# Nanobody mutants against PhoB

The target was the phosphate regulon transcriptional regulatory protein PhoB.

Target sequence: MVKPYSLREIEARLRLALWNKDRPADANTIKVQNLVINTRRYEVRVSGQPVTMTLKEYELLKHLVTHGGRVFTRAELLDSIWGYDYYGGMRTVDVHIRRLRSKLGVMGNCITTLRGVGYRFDPSE

Starting nanobody, numbered sequentially along the chain: QVQLQESGGGLVQAGGSLRLSCTTSGFTSSILYMSWFRQAPGEEREFVGAILRINGLTDYADSVKGRFTISRDNAKNTFYLQMNSLKTEDTAVYYCAASTSVGSKYYTGKAYDYWGQGTQVTVSS

This is the structural model for those sequences.
Amino acid sequence: MVKPYSLREIEARLRLALWNKDRPADANTIKVQNLVINTRRYEVRVSGQPVTMTLKEYELLKHLVTHGGRVFTRAELLDSIWGYDYYGGMRTVDVHIRRLRSKLGVMGNCITTLRGVGYRFDPSE
Amino acid sequence: QVQLQESGGGLVQAGGSLRLSCTTSGFTSSILYMSWFRQAPGEEREFVGAILRINGLTDYADSVKGRFTISRDNAKNTFYLQMNSLKTEDTAVYYCAASTSVGSKYYTGKAYDYWGQGTQVTVSS
Repeated sequence: MVKPYSLREIEARLRLALWNKDRPADANTIKVQNLVINTRRYEVRVSGQPVTMTLKEYELLKHLVTHGGRVFTRAELLDSIWGYDYYGGMRTVDVHIRRLRSKLGVMGNCITTLRGVGYRFDPSE
Repeated sequence: QVQLQESGGGLVQAGGSLRLSCTTSGFTSSILYMSWFRQAPGEEREFVGAILRINGLTDYADSVKGRFTISRDNAKNTFYLQMNSLKTEDTAVYYCAASTSVGSKYYTGKAYDYWGQGTQVTVSS
């Protein structure tokens, strides 16, 4: 037999949903551990310090972070970030991952290489 | 490589209007910031305003706010500086610039790797 929700439980759920709708600053901000990405201003910070990178490095980072836990092959990343008509090889992805890891400091450890498969963002480590 | 070419400069009376154009070519999909700088004789080059190519977010120097507007047409790889209510102190060589870097201080010239050759704007009394 399923218990009905109390009025207070329904109100709490509605209040939380309305609260999330009424916080537009969070809609432009991705925060994972020490990593903060402002998607409106195209700014990246690690432990409060700004990080400079190319636009392609930024797009790759954002893509991985917004799909945390998902494995992407190099071909998938090349297509998503550079497009299907890009003439460079799949090493372009590997070079950008290396550059990201270097620029992100300790947060670079969250980008996992799955040998023979691709890359994943793992923030729980 | 990104190439930039300004056009639209000239002689205009104080209180008048002028529109500058900057046409971009090459790897234009890598451009994040598009900006205008200006330099009067004997002065340092100064920031006028910038636009984020992707989402159109703008910022302006205090000296031009409310008088100048930056816009872009990504399909034509062109961005514009609409200058209204011109003053004699707006007389300068105007440069367009482009940056491919996330996290740069867009209001400083050091953030920009690509520059046009400049176009003269002369405002007469």

Every structure and binding outcome described here was computed, not measured.

## CDR3 and CDR1 around target Tyr42 and Thr52

The first mutant carried V102S in CDR3. Binder Val102 lay against target Tyr42, Met53, Leu55 and Tyr58, and shared a backbone hydrogen bond with Met53. Relative to the starting nanobody, the initial working design, the mutation was predicted to be damaging. No reliable pose emerged, probably because small, polar serine could not cover this hydrophobic patch.

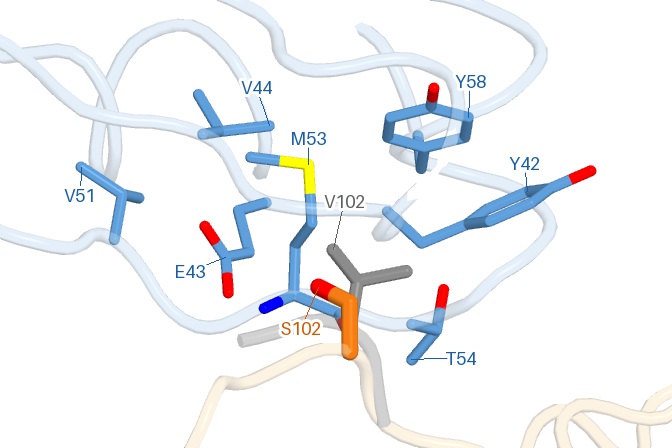
V102S overlaid on the starting pose, with the old side chain gray, the new one orange, and target residues, including Tyr42, Met53 and Tyr58, blue. In every panel, a dashed line is a polar contact in that particular model; the text goes by what most predictions agree on, which may be fewer bonds.

S104H replaced a CDR3 serine that only grazed target Thr52. It was predicted to be severely damaging. The nanobody could not be placed with confidence, and so faint a contact explained little, though histidine may have been too bulky for the loop.

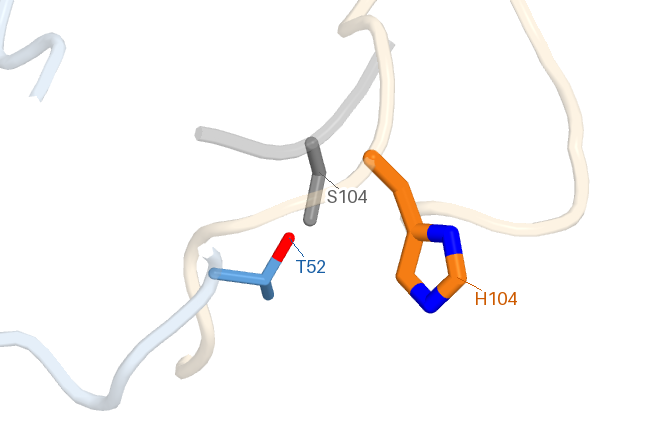
S104H overlaid on the starting pose, beside target Thr52.

V102H put an imidazole ring where the binder's valine had met target Tyr42, Met53, Leu55 and Tyr58. The prediction marked this as damaging and gave no dependable pose. Together with the serine result, it suggested that the site preferred a compact, nonpolar side chain.

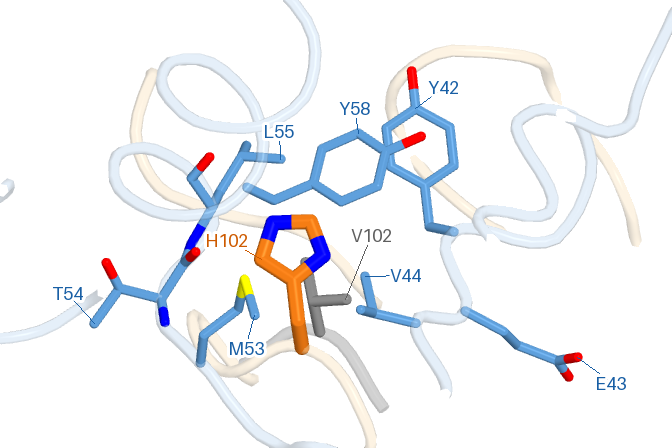
V102H on the starting pose, among target residues including Tyr42, Met53, Leu55 and Tyr58.

In CDR1, L32K changed a leucine that rested on target Tyr42. A strongly damaging effect was predicted, and the binding geometry became uncertain. Lysine probably brought a charge into a spot better served by hydrocarbon against the aromatic ring.

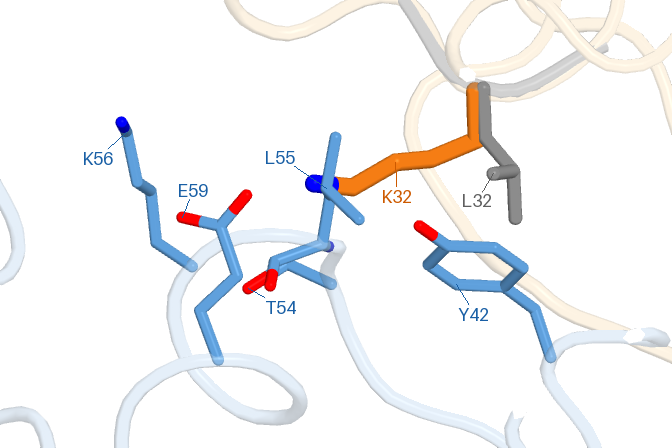
L32K on the starting pose, near target Tyr42, Leu55 and Lys56.

## The loops around target Tyr42 and Leu55

I54P altered CDR2, where binder Ile54 touched target Tyr42 and Leu55. The mutation was predicted to be highly advantageous, and this mutant became the working design. Pro54 touched only Tyr42, while binder Leu32 gained a contact with target Leu55. Proline restricts the backbone, so it may have steadied the loop while leaving room for Leu32.

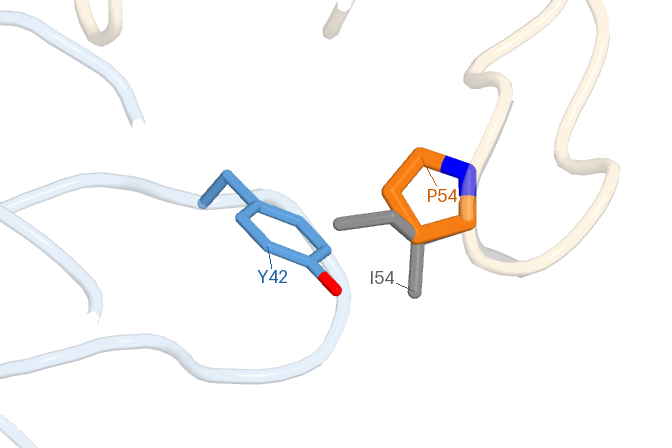
I54P beside target Tyr42, with the earlier binder overlaid on the new pose.

P54L exchanged that proline, seated on target Tyr42, for leucine. This was predicted to be damaging, so proline stayed. Leu54 reached target Tyr42 and Leu55, and binder Val102 picked up a Tyr42 contact. Both isoleucine and leucine touched more of the target than proline yet fared worse, suggesting that loop shape mattered more here than added contact.

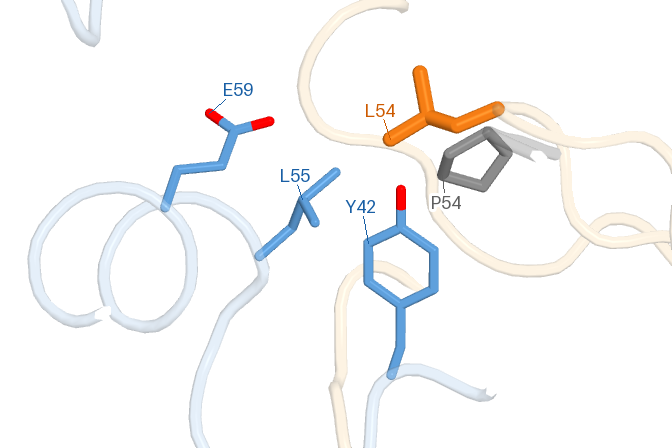
P54L with target Tyr42, Leu55 and Glu59.

Next door, R53N replaced a binder arginine that just brushed target Leu55. The predicted effect was severely damaging. Asn53 made no consistent target contact, and the nanobody moved on the surface. The arginine may have supported the CDR2 conformation, since its marginal contact hardly accounted for the loss.

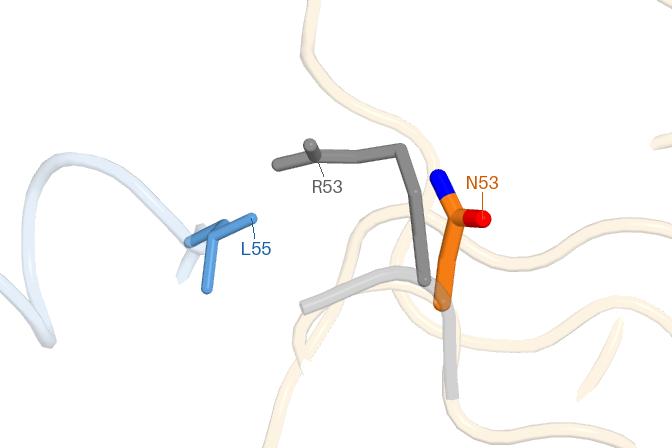
R53N beside target Leu55.

L32W enlarged the CDR1 leucine that now lay against both target Tyr42 and Leu55. Tryptophan was predicted to be highly damaging, and no trustworthy pose was found. With lysine also disfavored, the position appeared to need both nonpolar character and moderate size.

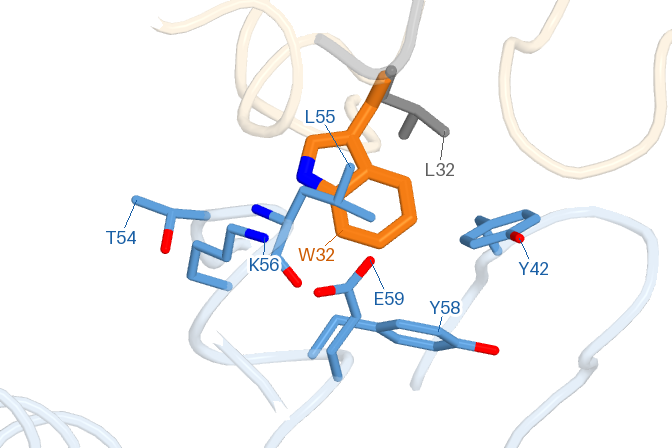
L32W on the working design's pose, near target Tyr42, Leu55 and Tyr58.

G103A added a methyl group to a CDR3 glycine that skimmed target Tyr42 and Thr52. Modelling indicated a strongly damaging change. Ala103 settled against Thr52, but the binder shifted and its Val102 lost contact with target Leu55. Glycine's backbone freedom or small size probably helped seat the neighboring valine.

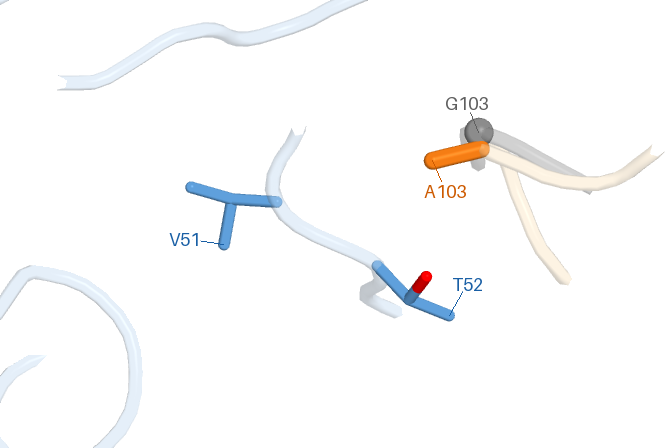
G103A near target Val51 and Thr52, with the earlier binder overlaid on the mutant's pose.

S29E placed an acid in CDR1, where binder Ser29 lightly touched target Leu55 and Lys56. It was predicted to be damaging. Glu29 stayed at the fringe of the same residues and formed no salt bridge with Lys56. The contacts offered no clear reason for the decline.

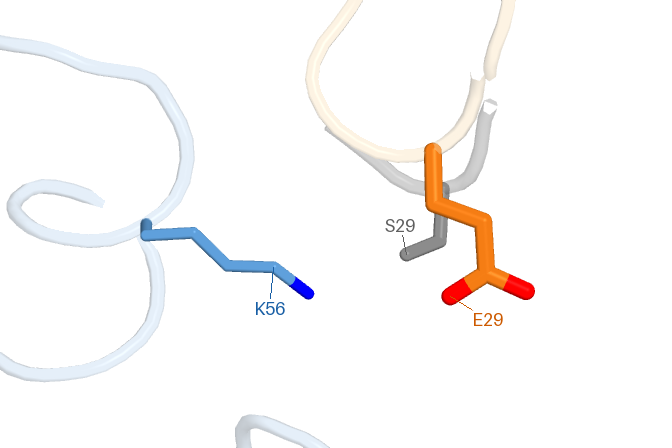
S29E beside target Lys56.

## CDR2 at target Arg40 and Arg41

L52R replaced a CDR2 leucine that made only glancing contact with target Arg40 and Tyr42. Predicted to be advantageous, it joined I54P in the working design. Arg52 lay along target Arg41 and hydrogen-bonded to its backbone, while binder Asp59 gained a salt bridge to Arg41. These interactions apparently outweighed the cost of bringing two positive side chains close together.

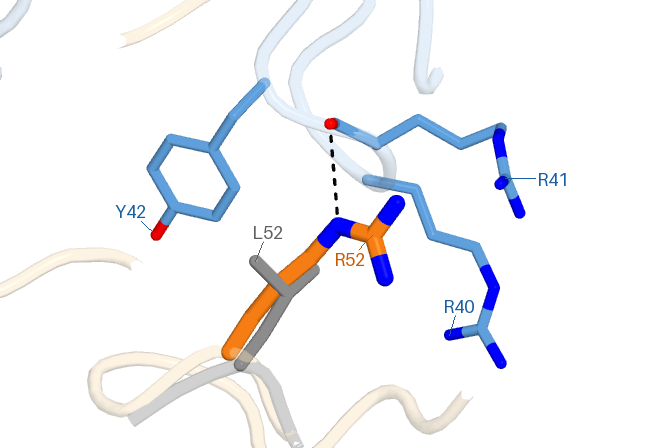
L52R with target Arg40, Arg41 and Tyr42.

L57Q put an amide in place of binder Leu57, which leaned on target Arg40 and Arg41. The mutation came out as damaging in the prediction. Gln57 touched target Trp19 and Arg40. Binder Arg52 gained a hydrogen bond to the Arg40 backbone and no longer sat near the charge of Arg41, but binder Asp59 lost its salt bridge. Giving up that bridge and leucine's contact with Arg41 probably cost more than was gained.

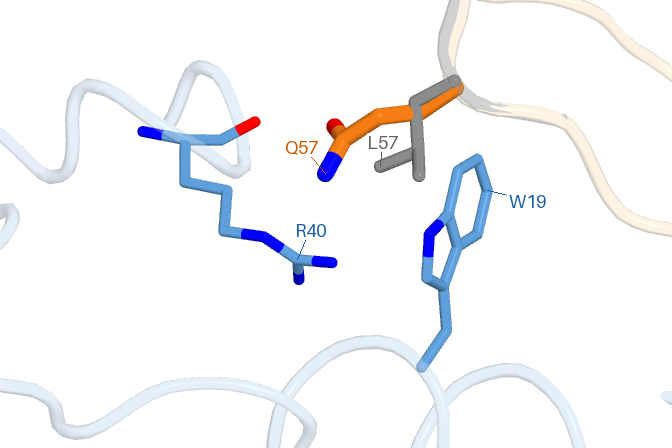
L57Q near target Trp19 and Arg40, with the earlier binder overlaid on the mutant's pose.

## CDR1 and CDR3 along target Met53 to Lys56

S29F introduced an aromatic ring at the binder serine bordering target Leu55 and Lys56. A damaging effect was predicted. Phe29 pressed against Lys56, while binder Leu32 lost its contact with target Leu55. Since glutamate had also fared worse than serine, this edge position seemed to suit a small residue.

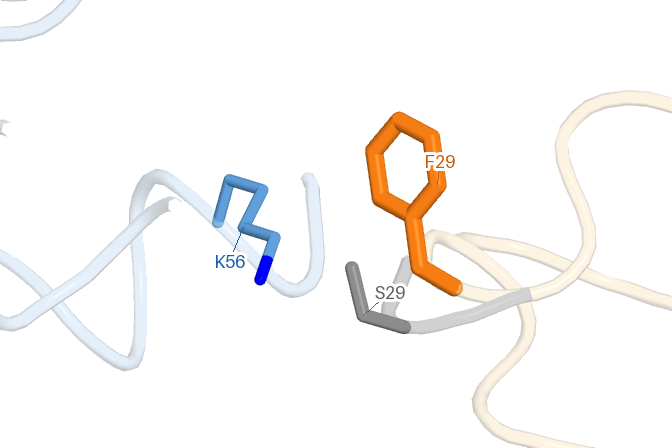
S29F beside target Lys56.

V102S was then tried in the working design carrying Arg52 and Pro54, where binder Val102 contacted target Met53, Leu55 and Tyr58 and made its backbone hydrogen bond to Met53. Here it was predicted to be severely damaging. Ser102 kept that bond and added a side-chain hydrogen bond to the Met53 backbone, but the nonpolar contacts vanished and the pose moved. An extra polar bond apparently could not replace hydrophobic packing.

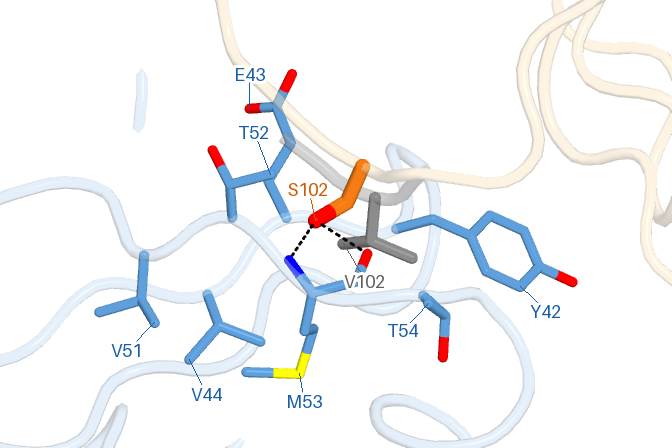
V102S among target residues including Tyr42, Val44 and Met53.

## CDR2 and CDR3 beside the target's Thr39 to Arg41 loop

N55W replaced the CDR2 asparagine that hydrogen-bonded to the backbone of target Arg40. The mutation was predicted to be highly damaging and left no convincing pose. The large indole ring probably could not reproduce the bond made by a short amide.

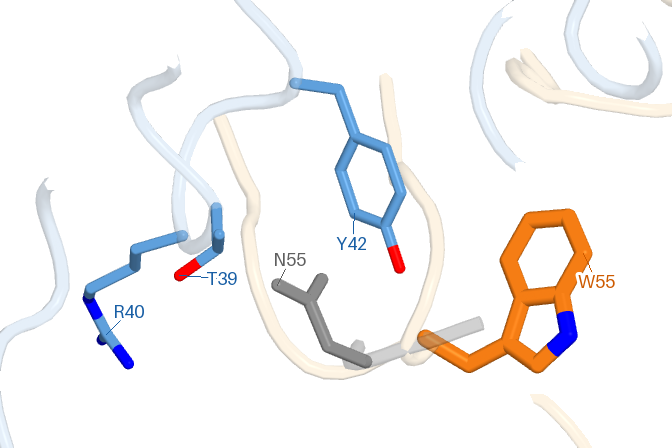
N55W on the working design's pose, with target Thr39, Arg40 and Tyr42.

In CDR3, Y106I changed a tyrosine that scarcely reached target Arg41. The computed outcome was strongly damaging. Ile106 had no persistent contact with the target. The interface did not explain so large an effect, although the ring may have helped organize the binder's own loop.

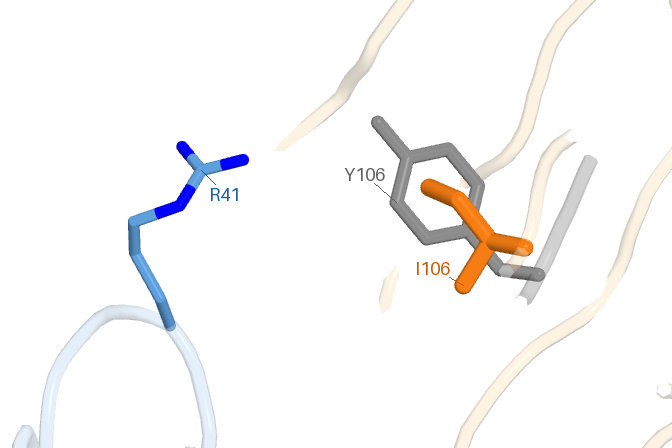
Y106I beside target Arg41.

N55R substituted a long, charged side chain for the binder asparagine bonded to the backbone of target Arg40. It was predicted to be severely damaging, with no well-defined complex. Arginine and tryptophan can both donate hydrogen bonds, so asparagine's size and geometry were likely what mattered.

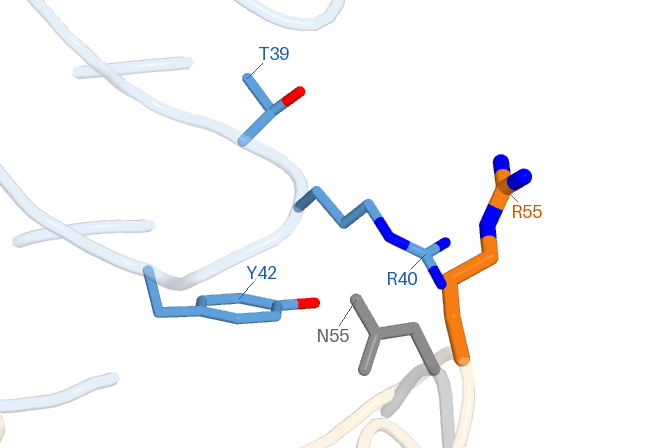
N55R on the working design's pose, with target Thr39, Arg40 and Tyr42.

L57E set a negative charge where binder Leu57 rested against target Arg40 and Arg41. Glutamate was predicted to be damaging. It touched Arg40 and formed a salt bridge with it, but the contact with Arg41 disappeared, as did binder Asp59's bridge to that residue. Glutamine had caused the same losses, suggesting that leucine helped hold Arg41 in place for Asp59.

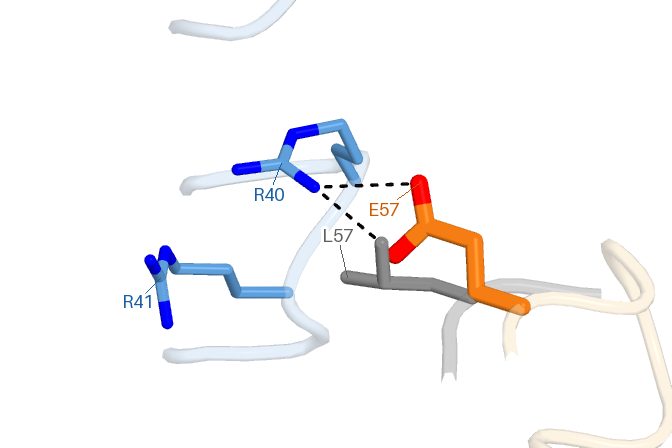
L57E with target Arg40 and Arg41.

## The interface as a whole

The best design carried L52R and I54P. It was predicted to be far better than the starting nanobody, with moderate confidence in its modelled interface.

Final sequence: QVQLQESGGGLVQAGGSLRLSCTTSGFTSSILYMSWFRQAPGEEREFVGAIRRPNGLTDYADSVKGRFTISRDNAKNTFYLQMNSLKTEDTAVYYCAASTSVGSKYYTGKAYDYWGQGTQVTVSS

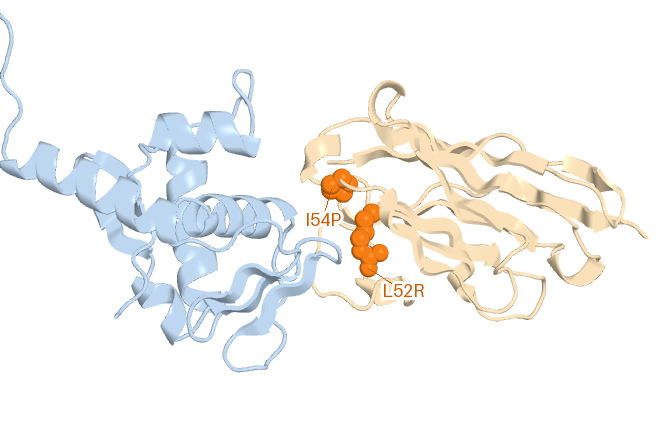
The final complex, with the target pale blue, the binder pale orange, and the side chains of binder Arg52 and Pro54 as orange spheres.

The predictions favored modestly sized nonpolar side chains over PhoB's hydrophobic patch: binder Leu32 on target Tyr42 and Leu55, a rigid Pro54 on target Tyr42, and Val102 on target Met53, Leu55 and Tyr58. Backbone hydrogen bonds tied binder Thr100 to target Leu55 and binder Val102 to target Met53.

At target Arg40 and Arg41, they favored a mixed set of CDR2 side chains. The short amide of Asn55 bonded to the Arg40 backbone, Arg52 bonded to the Arg41 backbone, acidic Asp59 paired with Arg41, and nonpolar Leu57 lay against both target arginines.

The predictions disfavored polar replacements at binder positions 32, 57 and 102, and larger residues at 29, 32, 54, 55, 103 and 104. They also favored keeping binder Arg53 and Tyr106, although both had little contact with the target. A new hydrogen bond or salt bridge was not enough when it came at the expense of existing packing.